A phenylalanine on a strand of the target, an XRE family transcriptional regulator from Bacillales, was the landmark of the site studied here. It lay among other nonpolar side chains from the strands and the C-terminal helix, bordered by several acidic residues. The binder was a 64-residue minibinder that presented two helices to this surface. All structures and binding effects described here were inferred by computation, not observed.

The target sequence was: MDRDYIIQIVSENLRTVRKENHFTQDKMAEMVGVSKKNIIQIEKGRTLADWTTTIAICAIFRENKTLHNHFGGDPMEIIEQTVQDVTIRPQEKTLGGHIMWKNINEHKGFKLQRNLISKHFRILDEENYRLFSTFDAEVAQEMWKDIEKTI

The starting binder sequence was: SRREEIERELAQLRAQLPELQALLAERQAMAANGQNTIRVQQQIKFYQILIVKARRRIAELEAQ

Modelled complex:
Amino acid sequence: MDRDYIIQIVSENLRTVRKENHFTQDKMAEMVGVSKKNIIQIEKGRTLADWTTTIAICAIFRENKTLHNHFGGDPMEIIEQTVQDVTIRPQEKTLGGHIMWKNINEHKGFKLQRNLISKHFRILDEENYRLFSTFDAEVAQEMWKDIEKTI
Amino acid sequence: SRREEIERELAQLRAQLPELQALLAERQAMAANGQNTIRVQQQIKFYQILIVKARRRIAELEAQ
């Protein structure tokens, strides 16, 4: 899942997300920090949200069911994977969607999982904190083998 | 006994720590030699986290 695909998902679903939360276009623009005209043009399909607007929508509506369904879970996890190296976040647990993750391997409480919708892999530690994630199956297996050898 | 289990775990952790450090050093060398990709950066942080976990566990066991 890349930046352009994320932008398209958010842009295509902006009206649905707004209406699910009972916001006017004016209120949505205020919350996101863009013009009302920009919201209107995105919802009409005349333009796509820019990347910063896309991130803001995902952050504000992080728990929204429509976005969760399209991303296979937490939209901010997908954005982080797309834009950042591994983020160390003590105490960060997954926000839900346990049935959206298939366990691939388990070792001493560590888990290798694959998301059933986005298809990306993650490695959780024994306290369910995310240590690593990738869309690349070979990299995921390489990192997993290193866990099996060293833990 | 509890003491024997502690000593066994310490031995395992102390043996694992140099292996983790070698894996980290390998990725840091890749980064320094023009291969500083997003993946390499993620791997560096991954091994740093595992090293921190191992050191913390060693300190906990040594305080027992």

Mutations always refer to the binder, and each variant was compared with the working design, the best obtained up to that point.

The first variant combined F46Y and Y47V in the second helix. Phe46 lay against the target's Ile123, Leu131, Met143, Ile147 and the landmark Phe132, while Tyr47 touched Met143 and hydrogen-bonded to Asp146. With this pair, predicted binding became much worse. No reliable pose emerged, so the cost of adding a hydroxyl among nonpolar residues could not be separated from that of shrinking position 47.

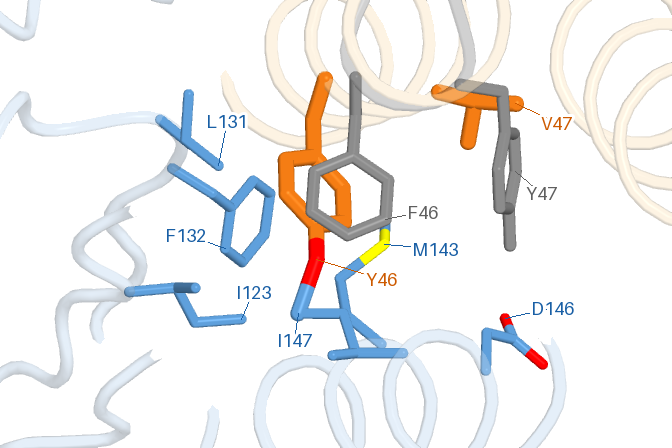
F46Y and Y47V are shown near target Phe132, Met143 and Asp146, with old side chains in gray, new ones in orange and target residues in blue. Each close-up shows one of several predicted models, with close polar atoms joined by dashes; a bond that most other predictions lack is treated as absent in the text.

Y47K alone replaced the tyrosine that met the target's Met143 and Asp146. The model indicated a weaker interface, and the binder could not be placed with confidence. Although lysine could in principle pair with aspartate, its charge apparently did not compensate for the loss of a ring and its hydroxyl.

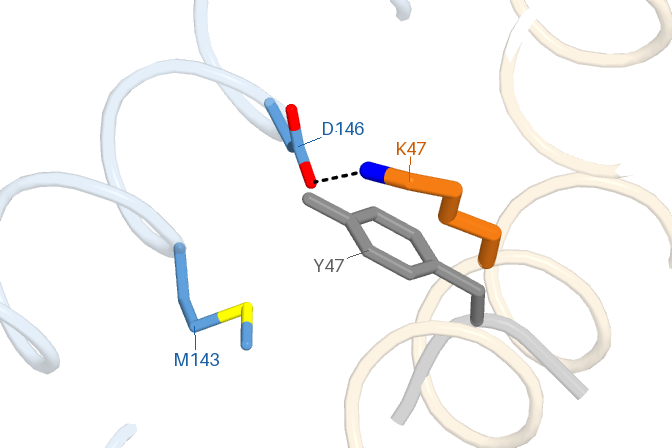
Y47K is shown beside target Met143 and Asp146.

In the first helix, Q16N shortened a glutamine that touched the target's Thr150 and Ile151 and hydrogen-bonded to the Thr150 backbone. Introduced into the working design, it produced a large gain in predicted binding and was retained. Asn16 still rested on Thr150, but its hydrogen bond went to the backbone of Lys149. The shorter, less flexible amide may have fitted the end of the target's helix more comfortably.

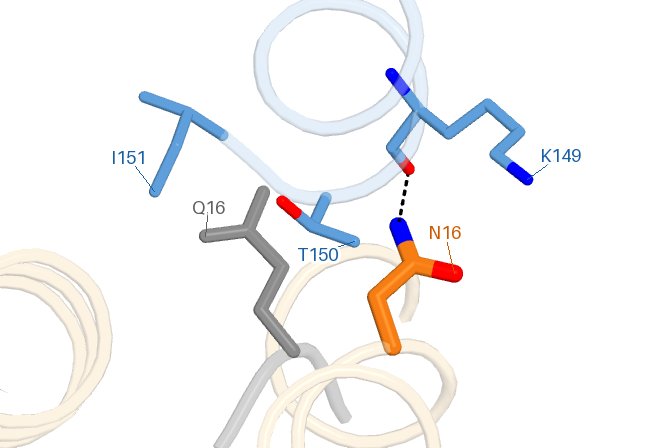
Q16N is shown with target Lys149, Thr150 and Ile151.

N16R and Q42F together altered that asparagine and a second-helix glutamine lying against the target's Phe132. Set against the working design, the variant was predicted to be far inferior. It yielded no dependable pose, leaving it unclear which of the larger side chains was responsible.

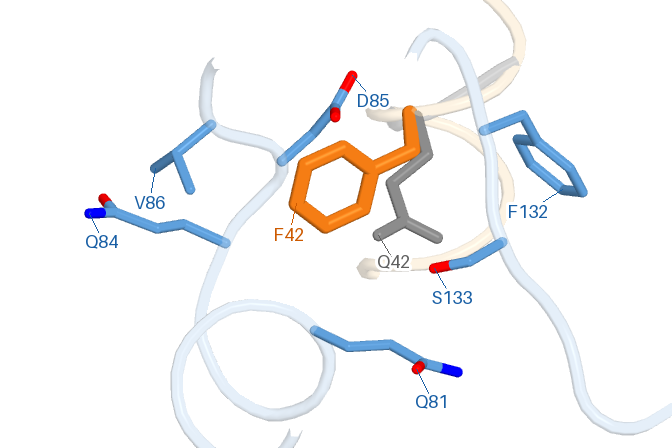
Q42F is laid onto the earlier design's pose, near target Val86, Phe132 and Ser133.

I49M exchanged a branched second-helix residue, in contact with the target's Leu131, for a longer and more flexible one. Here, computed binding became much worse, and the binder's position was uncertain. Methionine may have packed less firmly than isoleucine in this design, but there were no contacts from which to judge.

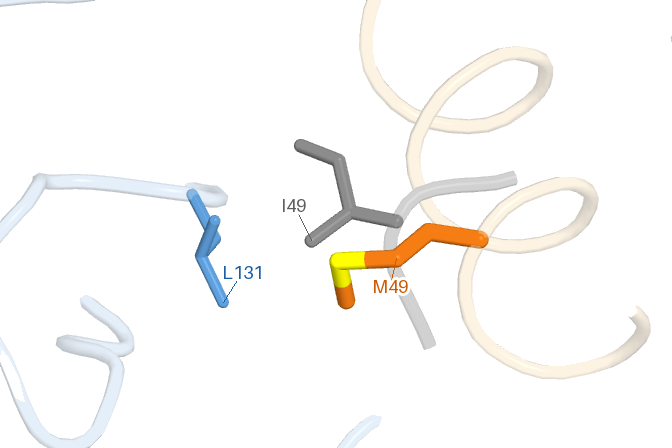
I49M is shown next to target Leu131.

Near the start of the second helix, R39H removed an arginine that formed a salt bridge with the target's Asp136 and leaned on Val139. According to the model, this weakened the interface. His39 made no persistent contact, probably because it offered neither the reach and charge needed for the aspartate nor good nonpolar packing in their place.

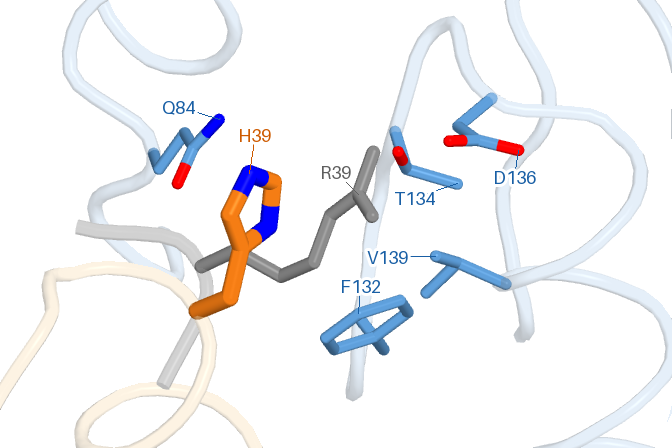
R39H is shown near target Phe132, Asp136 and Val139.

F46L placed a smaller, aliphatic residue where the ring had met the target's Ile123, Leu131, Phe132, Met143 and Ile147. In the working design, it produced a large loss in predicted binding. Leu46 reached only Met143, the binder's Gln43 lost Phe132, and its Arg39 switched from Asp136 to Glu142. Hydrophobicity alone thus seemed insufficient: the pocket appeared to need a ring broad enough to span the strands and the helix.

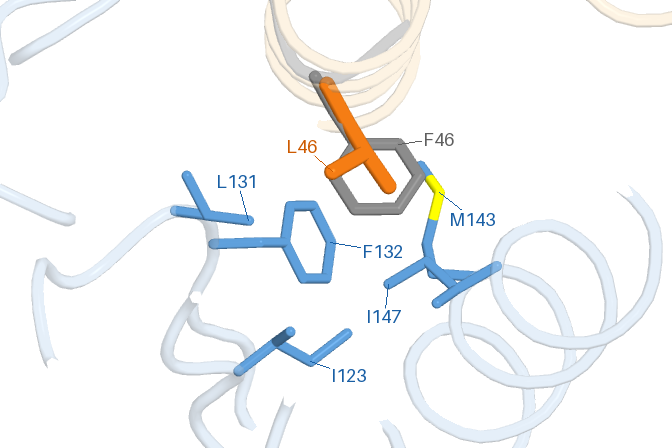
F46L is shown among target Ile123, Leu131, Phe132, Met143 and Ile147.

The next variant paired Q12F with I49M. Gln12, in the first helix, had no stable partner, whereas Ile49 touched the target's Leu131. Compared with the working design, the variant was computed to bind better, and both mutations were carried forward. Phe12 lay across the target's Lys149, Thr150 and Ile151, while Met49 only grazed Gln91 and Leu131. Because I49M alone had been strongly unfavorable, the new aromatic packing at the target's C-terminus was the likelier source of the gain, although Q12F was never tested by itself.

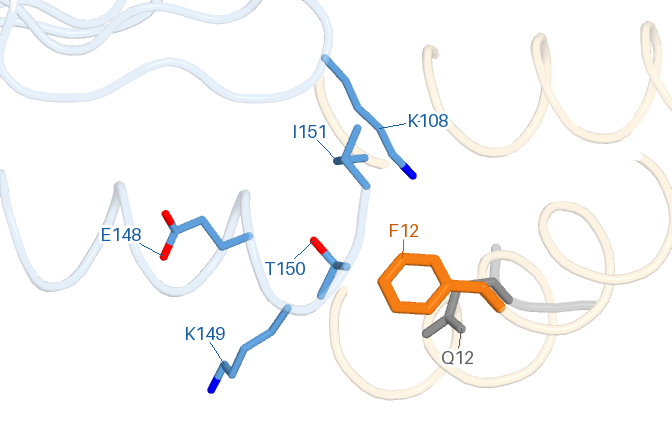
Q12F is shown beside target Lys149, Thr150 and Ile151.

N16R and Q42F were then combined with V52P. In the updated design, Asn16 touched the target's Thr150, and Gln42 met Val86, Thr87, Ile88 and Phe132, with a hydrogen bond to the Thr87 backbone. Val52 had no regular partner. For this combination, predicted binding fell sharply. Arg16 bonded to the Thr150 backbone, and Phe42 settled on Phe132, Met143 and Ile147, but the binder shifted and Phe12 lost its C-terminal contacts. Pro52 stayed out of the interface, though it may have distorted the second helix.

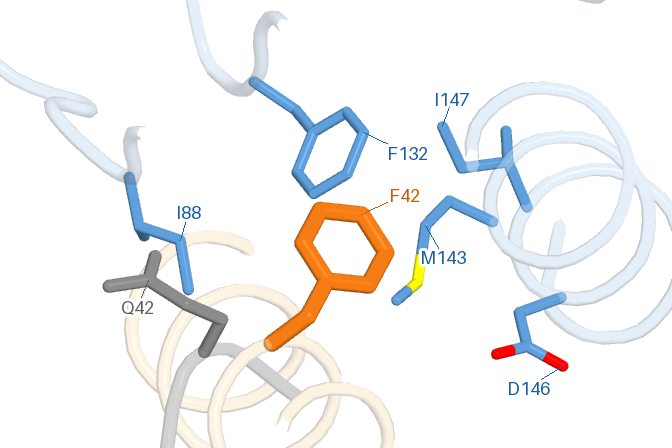
Q42F is shown near target Phe132, Met143 and Ile147, with the old binder laid onto the new pose.

N16R and Q42F were also made without the proline, again replacing the residues that met the target's Thr150 and its surface around Thr87 and Phe132. The model reported a greatly weakened interface, so the loss did not require V52P. Arg16 bonded to the Thr150 backbone and Phe42 touched Phe132 and Met143, while the binder's Phe12, Leu13 and Glu19 parted from Lys149, Ile151 and Thr150, respectively. The added bulk seemed to have loosened the first helix's fit.

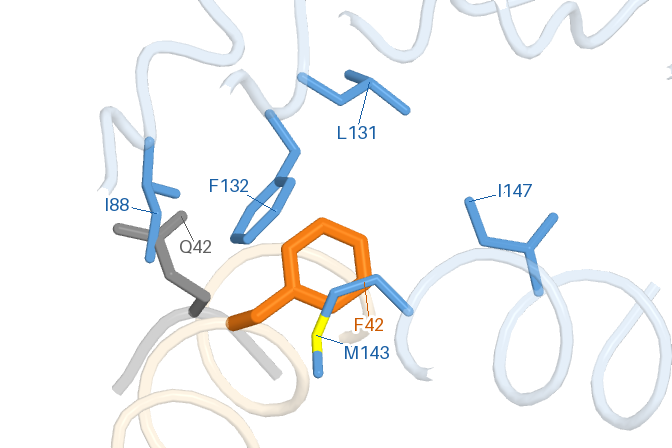
Q42F is shown with target Ile88, Phe132 and Met143, the old binder superimposed on the new pose.

Another variant joined N16R to F46L, changing both the asparagine on the target's Thr150 and the ring in its nonpolar pocket. These mutations brought a large loss in expected binding, and no trustworthy pose was found. The result agreed with that of F46L alone and revealed little about the arginine.

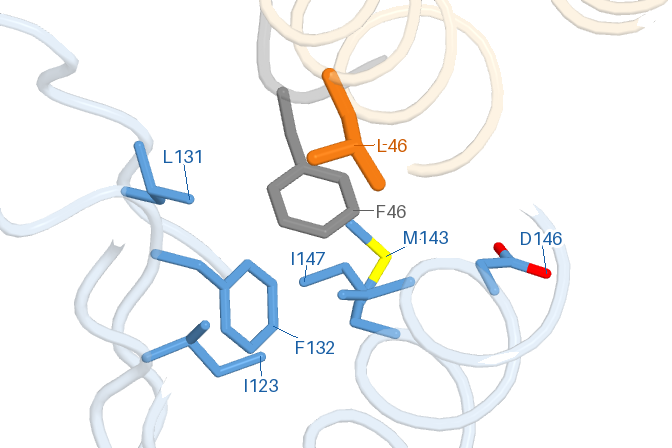
F46L is shown with target residues including Leu131, Phe132 and Met143.

E26D, R39L and R56K were introduced together. Glu26 in the first helix and Arg56 in the second had no lasting target contacts, while Arg39 at this stage formed salt bridges with Asp85 and Asp136 and touched Val86. Against the working design, the variant's modelled binding was superior, and all three mutations were kept. Leu39 rested on the target's Phe132 and Val139, whereas Asp26 and Lys56 remained unengaged. The binder's Tyr47 and Met49 gained packing on Met143 and Leu131, respectively, and Gln42 lost Val86. Unlike histidine, leucine plausibly replaced exposed salt bridges with useful nonpolar contact, but its contribution was not isolated.

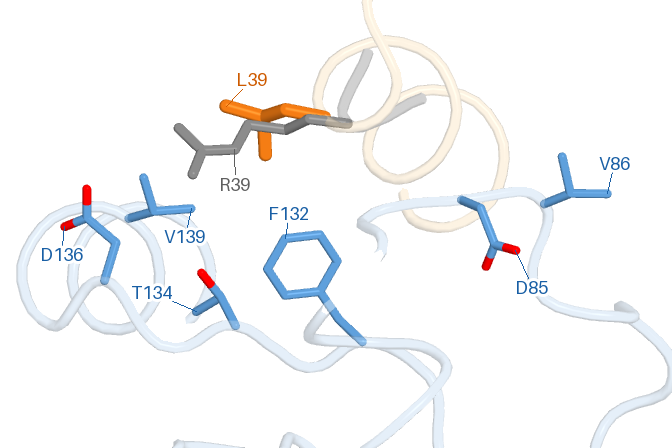
R39L is shown among target Asp85, Val86, Phe132, Asp136 and Val139.

N16R and Q42F were next accompanied by K45H in the second helix. Asn16 touched the target's Thr150, Gln42 touched Phe132, and Lys45 just brushed Thr87. With these changes, computed binding grew much worse. Arg16 bonded to the Thr150 backbone, Phe42 met Phe132 and Met143, and His45 reached Ile88. However, the binder moved and Phe12 left the C-terminus, a loss that the new contacts apparently could not offset.

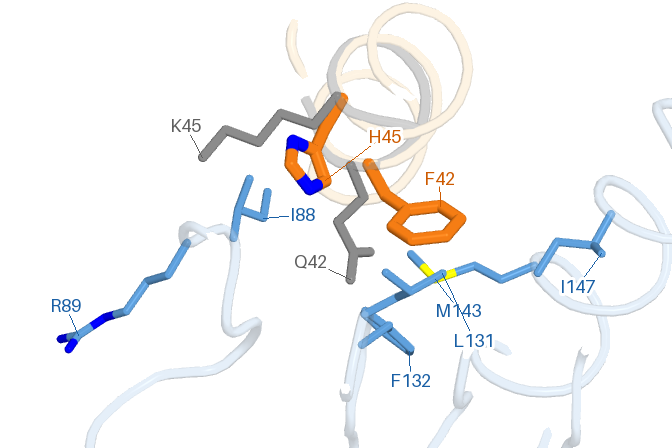
Q42F and K45H are shown near target Ile88, Phe132 and Met143, with the old binder laid onto the new pose.

F12Q and M49V removed the ring covering the target's Lys149, Thr150 and Ile151 and shortened the residue on Leu131. The model pointed to a much weaker interface. Gln12 made only marginal contact with Lys108, as did Val49 with Gln91 and Leu131. The binder's Leu13 also lost Ile151, and its Leu50 lost Ile147. This supported a role for Phe12, although the valine could have shared responsibility.

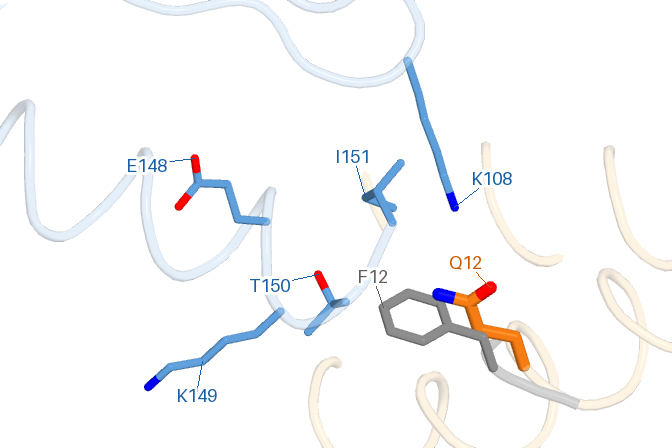
F12Q is shown near target Lys108, Lys149, Thr150 and Ile151.

F12I and L13I changed the same ring and the adjacent leucine, which touched the target's Ile151. Placed in the working design, they caused a large drop in predicted binding. Neither isoleucine held a target contact, and the binder's Leu50 again lost Ile147. Isoleucine carries its bulk close to the backbone and, though hydrophobic, probably lacked the reach or shape needed here.

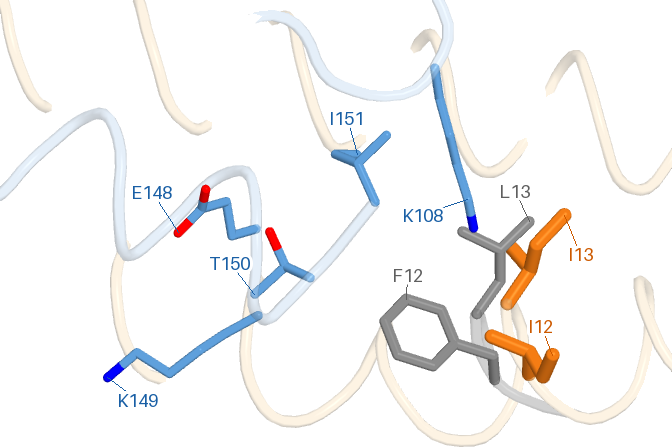
F12I and L13I are shown beside target Lys149, Thr150 and Ile151.

In the second helix, I38K and Q43Y replaced an isoleucine on the target's Gln84 and a glutamine on Phe132 and Met143. Relative to the working design, computed binding was inferior. Lys38 kept Gln84, while Tyr43 touched Val139 and Met143 but not Phe132. The binder's Leu39 also lost Phe132, although Gln42 regained Val86. Poorer coverage of the target's phenylalanine was a possible cause.

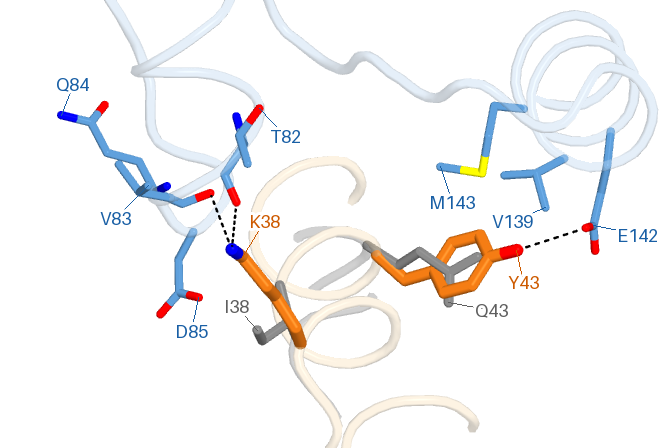
Q43Y and I38K are shown with target Gln84, Val139 and Met143.

N16R, Q35N and Q42E altered the asparagine on the target's Thr150, a loop glutamine without a steady partner, and the glutamine on Phe132. In this case, predicted binding declined steeply. Arg16 formed a salt bridge with Asp146 and contacted Lys149 and Thr150, Glu42 paired with Arg130 while keeping Phe132, and Asn35 remained free. Yet the pose changed, separating the binder's Phe12 and Leu13 from Ile151 and its Glu19 from Thr150. The new charge pairs seemed worth less than the packing that was lost.

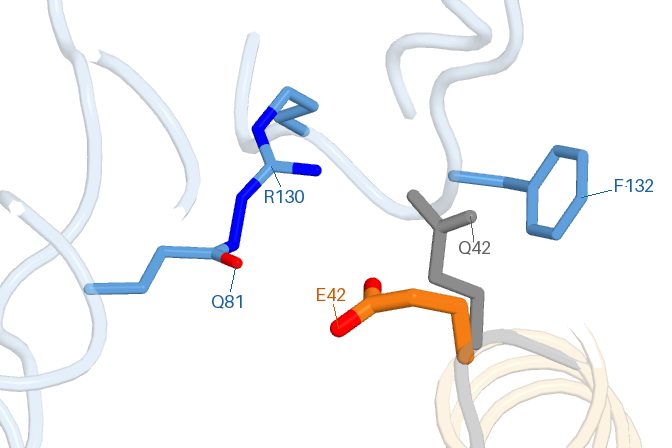
Q42E is shown near target Gln81, Arg130 and Phe132, with the old binder laid onto the new pose.

Y47R replaced the tyrosine that lay on the target's Met143 and hydrogen-bonded to Asp146. The model indicated that this greatly weakened the interface. Arg47 formed salt bridges with Glu142 and Asp146 but gave up Met143. Some packing was gained elsewhere, but the binder's Glu19, Leu23 and Leu39 lost Thr150, Asp146 and Phe132, respectively. As with lysine, a complementary charge appeared to be a poor substitute for the ring.

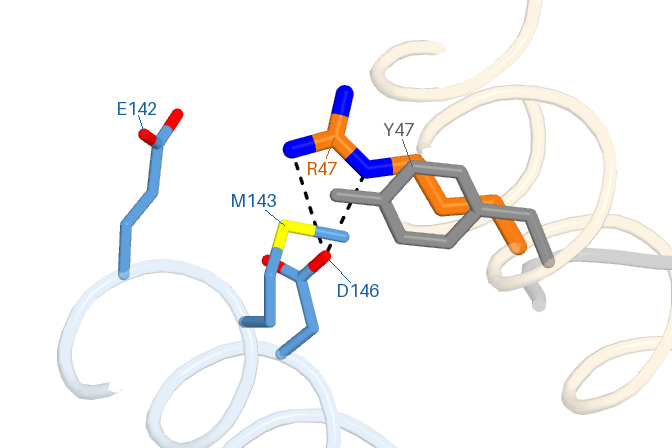
Y47R is shown beside target Glu142, Met143 and Asp146.

The best design overall carried Q12F, Q16N, E26D, R39L, I49M and R56K. Its interface was modelled with confidence, and it was predicted to bind far better than the starting design.

Its sequence was: SRREEIERELAFLRANLPELQALLADRQAMAANGQNTILVQQQIKFYQMLIVKARKRIAELEAQ

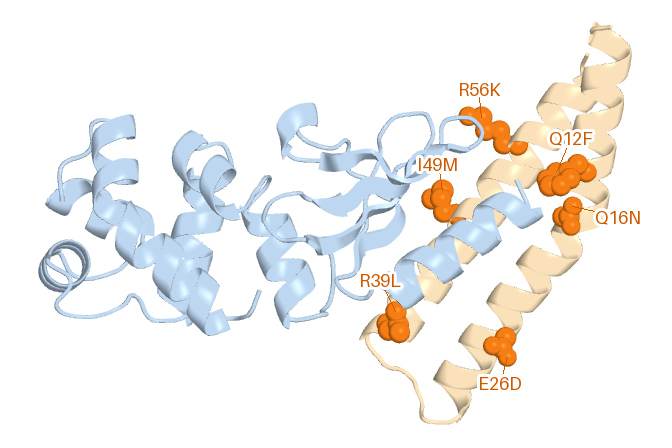
The whole final complex is shown with the target in pale blue, the binder in pale orange and side chains that differ from the start as orange spheres.

Taken together, the predictions favored a binder that covered two regions of the target with well-fitted side chains. On the second helix, they favored phenylalanine at position 46 for the pocket formed by the target's Ile123, Leu131, Phe132, Met143 and Ile147, and tyrosine at 47 to combine packing on Met143 with a hydrogen bond to Asp146. Leucine at 39 and glutamines at 42 and 43 surrounded Phe132. The binder's Leu50 and Lys53, never varied, added packing on Phe110 and, from the lysine, salt bridges with Asp125 and Glu126. On the first helix, the preferred arrangement set phenylalanine at 12, leucine at 13 and a short amide at 16 against the target's C-terminus.

The predictions disfavored a smaller residue at 46, a positive charge at 47, histidine at 39 and paired isoleucines at 12 and 13, while methionine at 49 was accepted only alongside Phe12. Every combination containing arginine at 16, including all those that replaced Gln42, also fared poorly, although these mutations were never isolated. Above all, the modelled interface did not reward new salt bridges that came at the expense of packing around the target's Phe132 and C-terminus.